The target is a cyclic nucleotide-binding protein from unclassified Anaerolineaceae, possibly a single domain of it: MANLIPIDTLKKFSLFQDFKEEDLARIQKLLHYRAVEKDEIILLKGELSDQLIFVEKGWFKSEKTSKEGRQQTLRFIGPKEVINEYSVFSEEPNAATIIALEKADIYYLNKSDVEVLLDQSSSFARAVIVNLAKRIQILLNHVENLSLYSVEQRLARYLLDEAKDGIVRRQTWKTQAEIAAHLGTVVDVVNRILQKFERQGLISISRKLIKILDSDRLKAITEKFE

The starting design is an 87-residue minibinder: DIEERVAVAEIDFDYFEETVNQELAILRHLLRRVDRLAERGSGADPAEIRELQAMLRDQIRLLEEKKGEARARLEALRAEQRRERAQ

The two are predicted to dock like this:
């Protein structure tokens, strides 16, 4: 049992936030550690997977091929996030390919242990259901905003709200993950709209910051489609 | 401008529909397992089992409804595109 994940670290995952300590200790003992190298594919779209994965350190991307045949980056996935809930809980093939963007540390539960927990622990089943309900509510809150102007309006408002002296600071994977999650959309859509705003002279984008160049025009976008 | 709006909306709606379908698959799987707990009579509180079943069924119904609403919104935008192309 060397290298057990700390209980306090387990609590940082949303799935485990409401677990009692004795339940967390049971899960702690079932977790297995794995080191992952940069560019390693840990899940391949279309394959069946038997591991529920918990990210301790490092960043991953989720991608798939669009209907038009282009690769789409769906999400950046970072520390304290869970991967592969779909395949493990639904018994369906992986919906996306997951690739390490850097050297990473993960823990995983084998599917057989997840199934035992579901069958023997109503508190575990309840936690999974409540966690799904929270994700669903976030999805539903964005249903009315599933057009370009709705996403543009939300991105413009996000930039105006987050800016300090006209500047939004960027941390590569984390900032883009936060924006995409806040908007309820994929990273590629966020990037497309940011590039549109830059082409229009509303913002300038560099590696470490987004600078607002024309806040009046950006604000007008937030008001156009209400 | 409408052409780009539709292109982005197509990507966004595809992601939304796929995400909803993934959540539905998980919910249906969990409902089957919770139903098995009810059938076994395994000592779990029957009222708690019924609560879990109700939660799952409610979430499934809500997601199916909202998926239909999202599709209708995409079709409305496509109709706008067709009208502007006719100009």
């Amino acid at each position: 049992m060397a290298n057990l994940i700390p209980i306090d670290t387990l609590k940082k995952f949303s799935l485990f936030q409401d677990f009692k300590e004795e339940d967390l200790a049971r899960i702690q003992k079932l977790l297995h550690y794995r080191a992952v190298e940069k560019d390693e594919i840990i899940l391949l779209k279309g394959e069946l997977s038997d591991q529920l994965i918990f990210v301790e350190k490092g960043w991953f991307k989720s991608e798939k091929t669009s209907k038009e045949g282009r690769q789409q980056t769906l999400r950046f996935i970072g520390p304290k996030e869970v991967i592969n809930e779909y395949s493990v809980f639904s018994e369906e093939p992986n919906a996306a390919t997951i690739i390490a963007l850097e050297k990473a540390d993960i823990y995983y539960l084998n599917k057989s242990d997840v199934e035992v927990l579901l069958d023997q622990s109503s508190s575990f089943a309840r936690a999974v259901i409540v966690n799904l309900a929270k994700r669903i509510q976030i999805l539903l809150n964005h249903v009315e905003n599933l057009s370009l102007y709705s996403v543009e309006q939300r991105l413009a408002r996000y930039l105006l709200d987050e800016a300090k002296d006209g500047i939004v600071r960027r941390q590569t994977w984390k900032t883009q993950a936060e924006i995409a999650a806040h908007l309820g959309t994929v990273v590629d859509v966020v990037n497309r709209i940011l590039q549109k705003f830059e082409r229009q002279g509303l913002i300038s984008i560099s590696r470490k910051l987004i600078k607002i160049l024309d806040s009046d025009r950006l604000k007008a976008i937030t008001e156009k489609f209400e | 401008d409408i052409e780009e709006r539709v292109a982005v909306a197509e990507i966004d709606f595809d992601y939304f529909e796929e995400t909803v379908n993934q959540e539905l698959a998980i919910l249906r799987h969990l409902l089957r397992r919770v139903d098995r707990l009810a059938e076994r009579g395994s000592g779990a509180d029957p009222a708690e089992i019924r609560e879990l079943q109700a939660m799952l069924r409610d979430q499934i119904r809500l997601l199916e409804e909202k998926k239909g609403e999202a599709r209708a919104r995409l079709e409305a935008l496509r109709a706008e595109q067709r009208r502007e192309r006719a100009q």

Two binder helices lie across a largely helical site. The target offers a hydrophobic stretch from Ile129 to Val143, aromatic Tyr86 and Phe89, and scattered charges such as Asp119, Arg126 and Arg135. Every structure and outcome here is computed, with no measured affinity behind it.

Each trial is compared with the incumbent, the best design so far. Changed residues belong to the binder, and the partners they touch belong to the target.

## Trial 1: Phe13 and Ile26

What follows from changing Phe13 to Ala and Ile26 to Trp? Phe13 has no steady contact, while Ile26 rests against Tyr86, Phe89 and Leu132.

The pair is expected to hurt, and the model cannot place the binder reliably. Tryptophan may overfill the pocket, although losing Phe13 could also unsettle the fold.

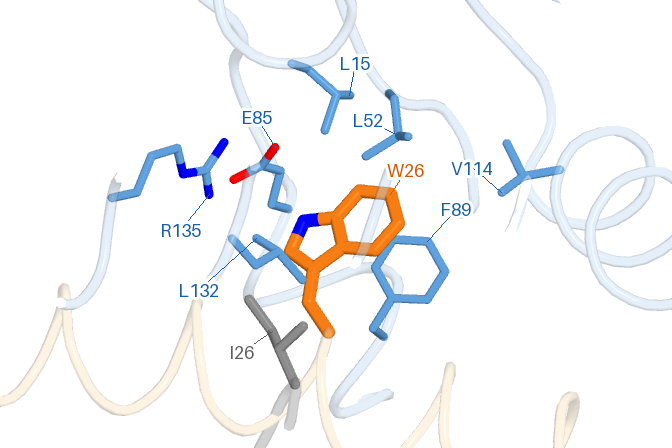
Ile26 to Trp near target Glu85, Phe89 and Leu132, with the old side chain gray, the new one orange and target residues blue. Each close-up shows one of several predicted models, with close polar atoms joined by dashes; the text follows the consensus of the predictions, so the two can differ.

## Trial 2: Asp1 and Arg73

How does the design respond to Asp1 to Pro and Arg73 to Lys? Asp1 has no lasting partner; Arg73 hydrogen-bonds to the backbone of Val143.

Predicted binding is about the same, so the incumbent stays. Lys73 keeps the hydrogen bond and touches Ser147, while Pro1 remains free. Either basic side chain seems able to serve this loop.

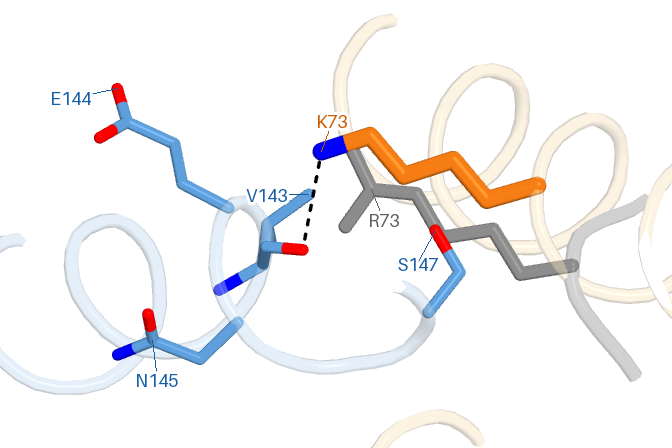
Arg73 to Lys beside target Val143 and Ser147.

## Trial 3: Arg40 and Lys66

What about Arg40 to Gly with Lys66 to Tyr? Arg40 makes no steady contact, and Lys66 lies against Leu140.

The predicted effect is neutral, and neither change is kept. Tyr66 reaches Ile136 as well as Leu140, but binder Leu62 loses Leu140, so the ring may simply redistribute the packing.

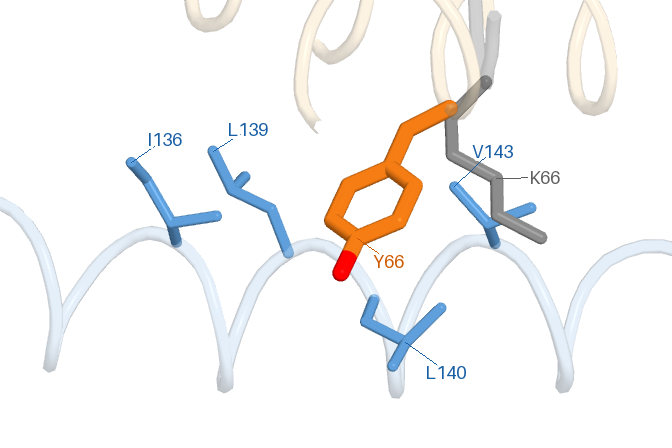
Lys66 to Tyr near target Ile136 and Leu140.

## Trial 4: Tyr15 and Leu63

Where do Tyr15 to Glu and Leu63 to Trp lead? Tyr15 covers Leu74, Thr185 and Val186, and Leu63 touches Ile136.

By the model, this design is far less likely to bind, and its placement is uncertain. A charge on a mostly nonpolar patch and excess bulk beside Ile136 are both plausible causes.

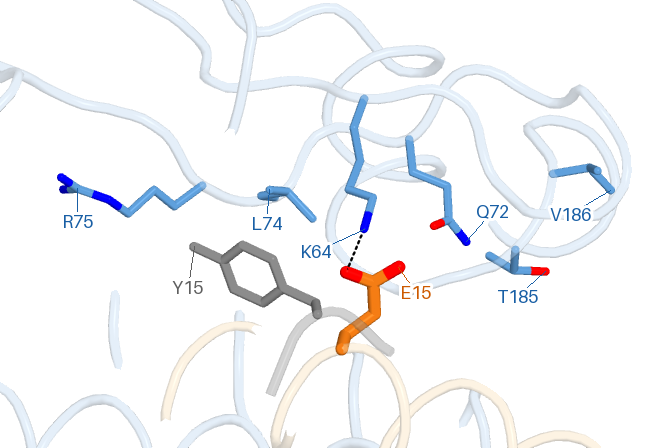
Tyr15 to Glu near target Leu74, Thr185 and Val186.

## Trial 5: Glu23 and Glu48

What happens with Glu23 to Ala and Glu48 to Asp? Glu23 forms a salt bridge with Arg135, and Glu48 hydrogen-bonds to Ser122.

Together they are predicted to diminish binding. Ala23 only grazes Ile136, and Asp48 scarcely reaches Ser122. Both polar links disappear, suggesting that glutamate's reach matters in at least one place.

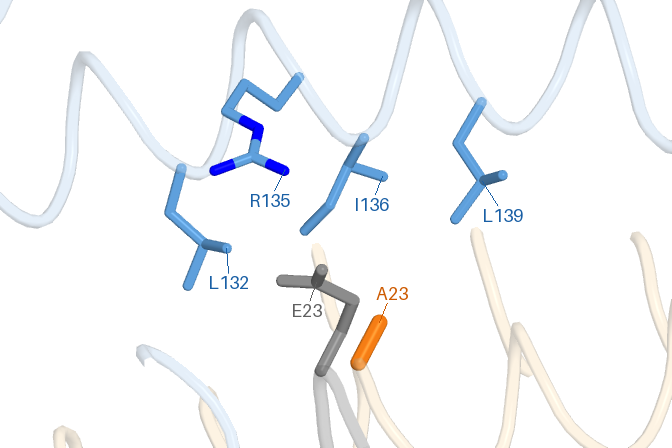
Glu23 to Ala near target Arg135 and Ile136.

## Trial 6: Ala9 and Arg33

How do Ala9 to Leu and Arg33 to Leu fare? Ala9 has no regular partner; Arg33 leans on Glu115 and pairs with Asp119.

The model sees little difference, and the incumbent stands. Leu33 trades the salt bridge for packing on Leu118, while Leu9 brushes the segment from Leu146 to Leu148. New nonpolar contact may offset the lost charge pair.

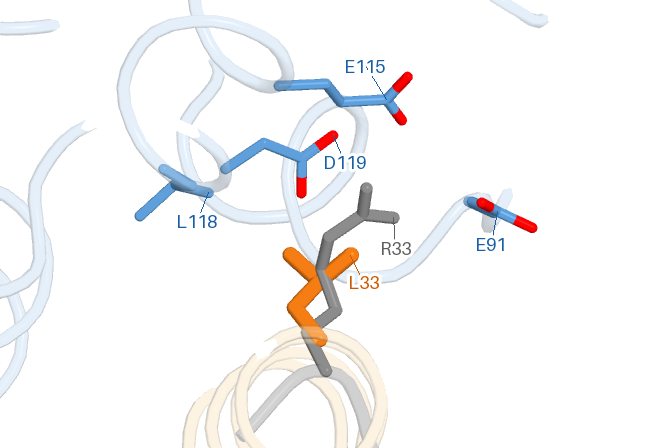
Arg33 to Leu near target Glu115, Leu118 and Asp119.

## Trial 7: Ile26 and Arg33

What comes of Ile26 to Trp with Arg33 to Trp? Ile26 sits among Tyr86, Phe89 and Leu132, and Arg33 engages Glu115 and Asp119.

The predicted effect is negative, with no dependable binding arrangement. Both designs carrying Trp26 behave this way, which points to crowding there, though neither tests it alone.

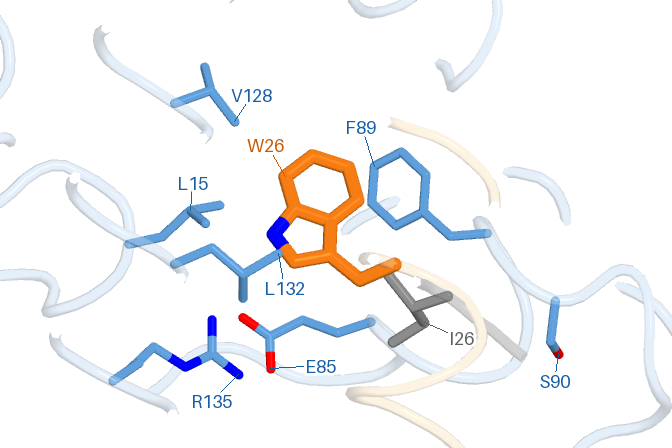
Ile26 to Trp near target Glu85, Phe89 and Leu132.

## Trial 8: Gln59 and Leu63

What is the effect of Gln59 to Leu and Leu63 to Pro? Gln59 touches Ala133 and Ile136, and Leu63 also meets Ile136.

The pair is expected to help, and both changes enter the incumbent. Leu59 rests on Ala133, Pro63 keeps Ile136, and binder Leu27 gains Leu132. Leucine probably suits this greasy surface better than an amide does. Proline usually strains a helix, and its share in the gain is unclear.

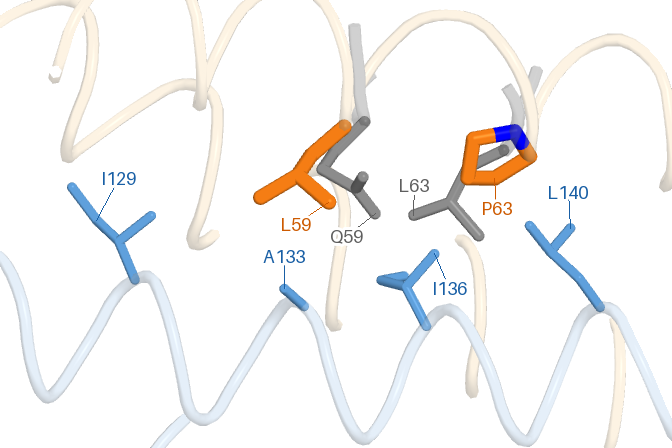
Gln59 to Leu and Leu63 to Pro near target Ala133 and Ile136.

## Trial 9: Arg33 and Glu48

How does the incumbent take Arg33 to Phe and Glu48 to Trp? Arg33 bridges to Asp119, and Glu48 hydrogen-bonds to Ser122.

These changes are predicted to diminish binding sharply. Phe33 finds Leu118, and Trp48 lies against Ser122 and Arg126. Both original polar links vanish, although binder Arg40 picks up Asp119. Since Leu33 was tolerated, suspicion falls on aromatic bulk or the loss of Glu48.

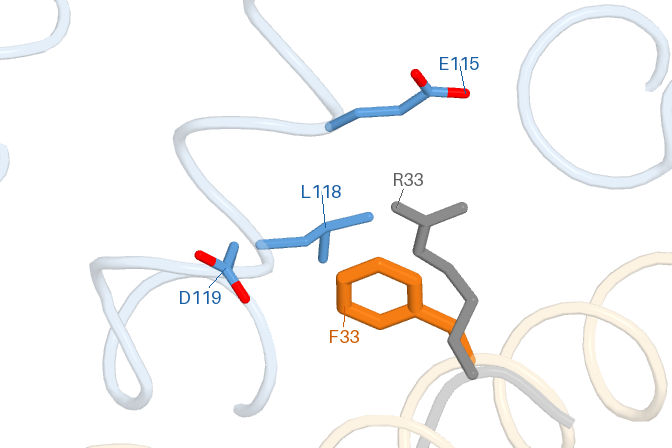
Arg33 to Phe near target Glu115, Leu118 and Asp119.

## Trial 10: His29 and Lys66

What do His29 to Phe and Lys66 to Met do? His29 hydrogen-bonds to the Phe89 backbone and touches Ser90 and Glu91; Lys66 now spans Leu140 and Val143.

Predicted binding hardly moves, so both are set aside. Phe29 packs against Phe89 and Leu118, and Met66 adds Leu139. The extra packing may just repay the lost hydrogen bond.

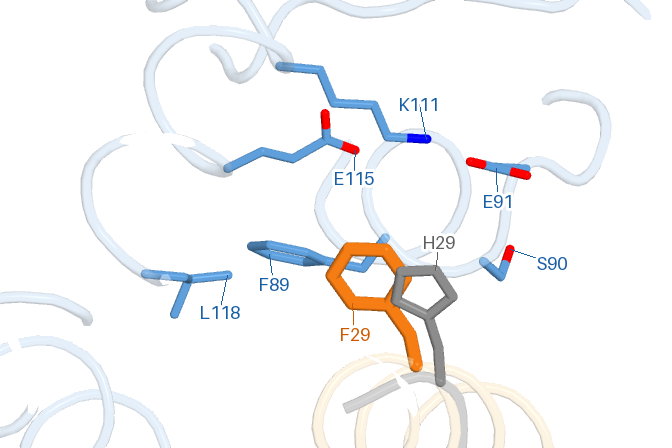
His29 to Phe near target Phe89, Ser90 and Leu118.

## Trial 11: Leu30 and Lys66

What results from Leu30 to Ala and Lys66 to Leu? Leu30 contacts Leu118, and Lys66 lies along Leu140 and Val143.

This version is less likely to bind, by the model. Leu66 keeps both partners, but Ala30 loses touch with the target and binder His29 drops its hydrogen bond. Given the earlier tolerance at position 66, shortening Leu30 is the likelier cause.

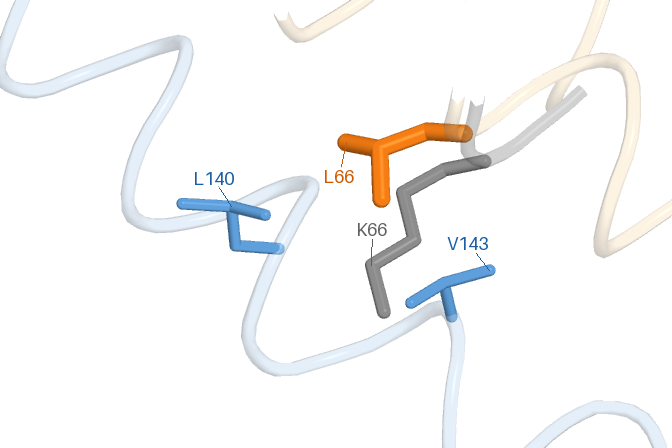
Lys66 to Leu beside target Leu140 and Val143.

## Trial 12: Asp12 and Arg33

What about Asp12 to Ala with Arg33 to Val? Asp12 pairs with Arg154 and hydrogen-bonds to Thr185, while Arg33 pairs with Asp119.

The predicted effect is strongly negative. Ala12 touches Leu146 and Val33 touches Leu118, but binder Glu4, Ile11 and Tyr15 lose Lys196, Val189 and Thr185, respectively. The small replacements may supply too little packing to make up for the polar links.

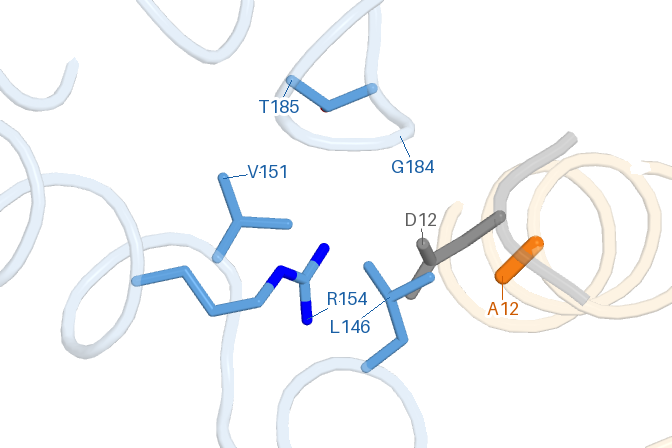
Asp12 to Ala near target Leu146, Arg154 and Thr185.

## Trial 13: Leu62 and Glu69

Where do Leu62 to Gln and Glu69 to Asp leave the design? Leu62 meets Leu140, and Glu69 only skims Val143.

Expected binding is essentially unchanged, and the incumbent remains. Gln62 still reaches Leu140, while Asp69 lightly touches Val143 and Ser147. These positions appear peripheral enough to accept polar groups.

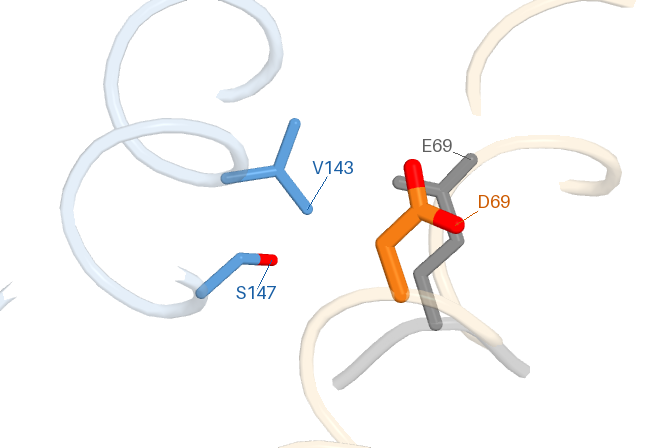
Glu69 to Asp near target Val143 and Ser147.

## Trial 14: Leu27 and Ser42

What follows from Leu27 to Ala and Ser42 to Asp? Leu27 contacts Leu132 and Ile136; Ser42 sits in a loop with no steady partner.

The pair is predicted to boost binding and is carried forward. Ala27 barely reaches Leu132, and Asp42 stays clear of the target. However, binder Glu23 now packs against Leu132 and Arg135, and binder Leu30 gains Val128. The smaller residue may let its neighbors settle closer, though an effect of Asp42 cannot be excluded.

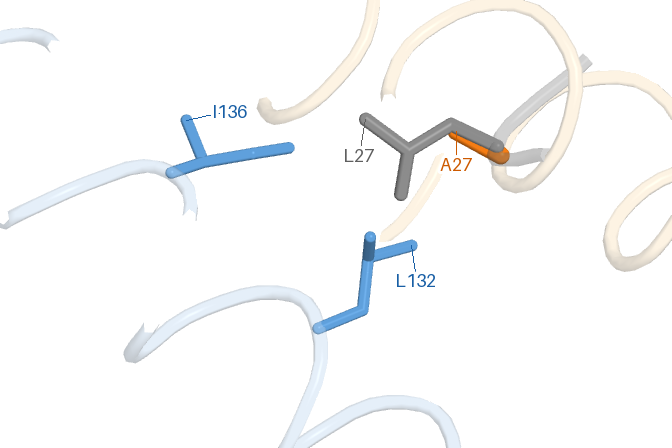
Leu27 to Ala beside target Leu132 and Ile136.

## Trial 15: Asp12 and Val20

How do Asp12 to Leu and Val20 to Leu fare? Asp12 holds Arg154 and Thr185, and Val20 just grazes Leu139.

By the model, the design is more likely to bind, and it becomes the incumbent. Leu12 nestles against Leu146, Ser147 and Val189, and Leu20 packs on Leu139. Binder Glu4 and Val8 gain Leu148, and binder Arg5 gains Tyr149, while a few contacts elsewhere lapse. Unlike alanine, leucine may be large enough to compensate for Asp12's polar links, but Leu20 could share the credit.

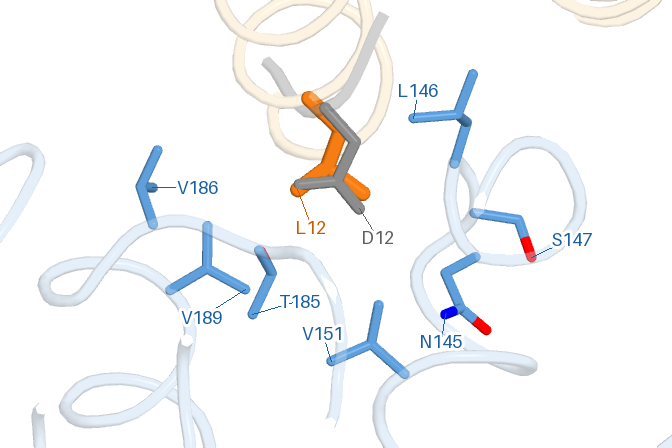
Asp12 to Leu near target Leu146, Ser147 and Val189.

## Trial 16: Glu4 and Val8

What happens with Glu4 to Ile and Val8 to Tyr? Glu4 touches Leu148 and forms a salt bridge with Lys196; Val8 contacts Leu148 and Arg192.

The changes are expected to hurt. Ile4 hardly touches Lys196, and Tyr8 lies against Arg192 and Ile193. Both leave Leu148, and binder Leu12 loses Ser147 and Val189. The missing charge pair or the bulky ring may shift this end of the helix.

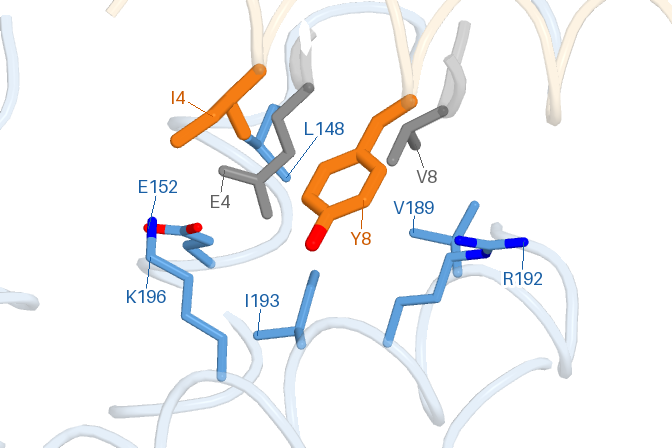
Glu4 to Ile and Val8 to Tyr near target Leu148, Arg192 and Lys196.

## What this target wants

The best design overall comes from trial 15: DIEERVAVAEILFDYFEETLNQELAIARHLLRRVDRLAERGDGADPAEIRELQAMLRDLIRLPEEKKGEARARLEALRAEQRRERAQ

It carries Asp12 to Leu, Val20 to Leu, Leu27 to Ala, Ser42 to Asp, Gln59 to Leu and Leu63 to Pro. It is predicted to bind far better than the start, with a confidently modelled interface.

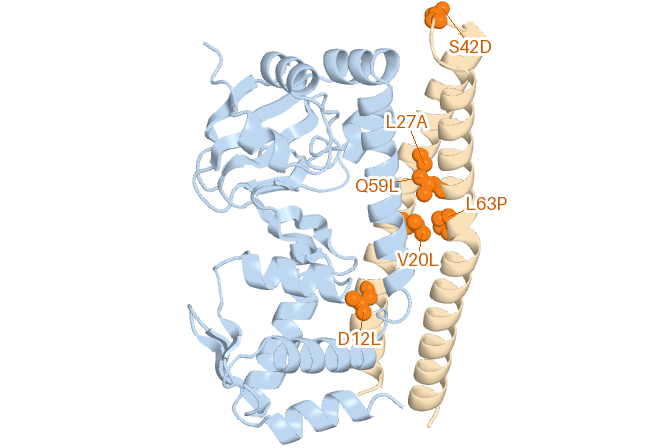
The final complex, with the target pale blue, the binder pale orange and the changed side chains as orange spheres.

Because every trial pairs two changes, preferences at single positions remain inferences. The predictions favor medium aliphatic side chains along the interface: binder Leu12 against target Leu146 and Val189, Leu20 against Leu139, Ile26 against Tyr86 and Phe89, Leu30 against Leu118, and Leu59 against Ala133 and Ile136. They also favor keeping binder Tyr15 over target Leu74 and Val186, with small residues at positions 27 and 63.

Around this packing, the favored designs retain long charged side chains: binder Glu4 for target Lys196, Glu23 for Arg135, and Glu48 for Ser122 and Arg126. Binder Arg33 pairs with target Asp119, although leucine appears tolerable in its place. Binder positions 29, 62, 66, 69 and 73 seem more forgiving.

The predictions argue against tryptophan at binder positions 26, 48 and 63, a ring at 8 or 33, a charge at 15, alanine at 12 or 30, and shortening the glutamates at 23 and 48.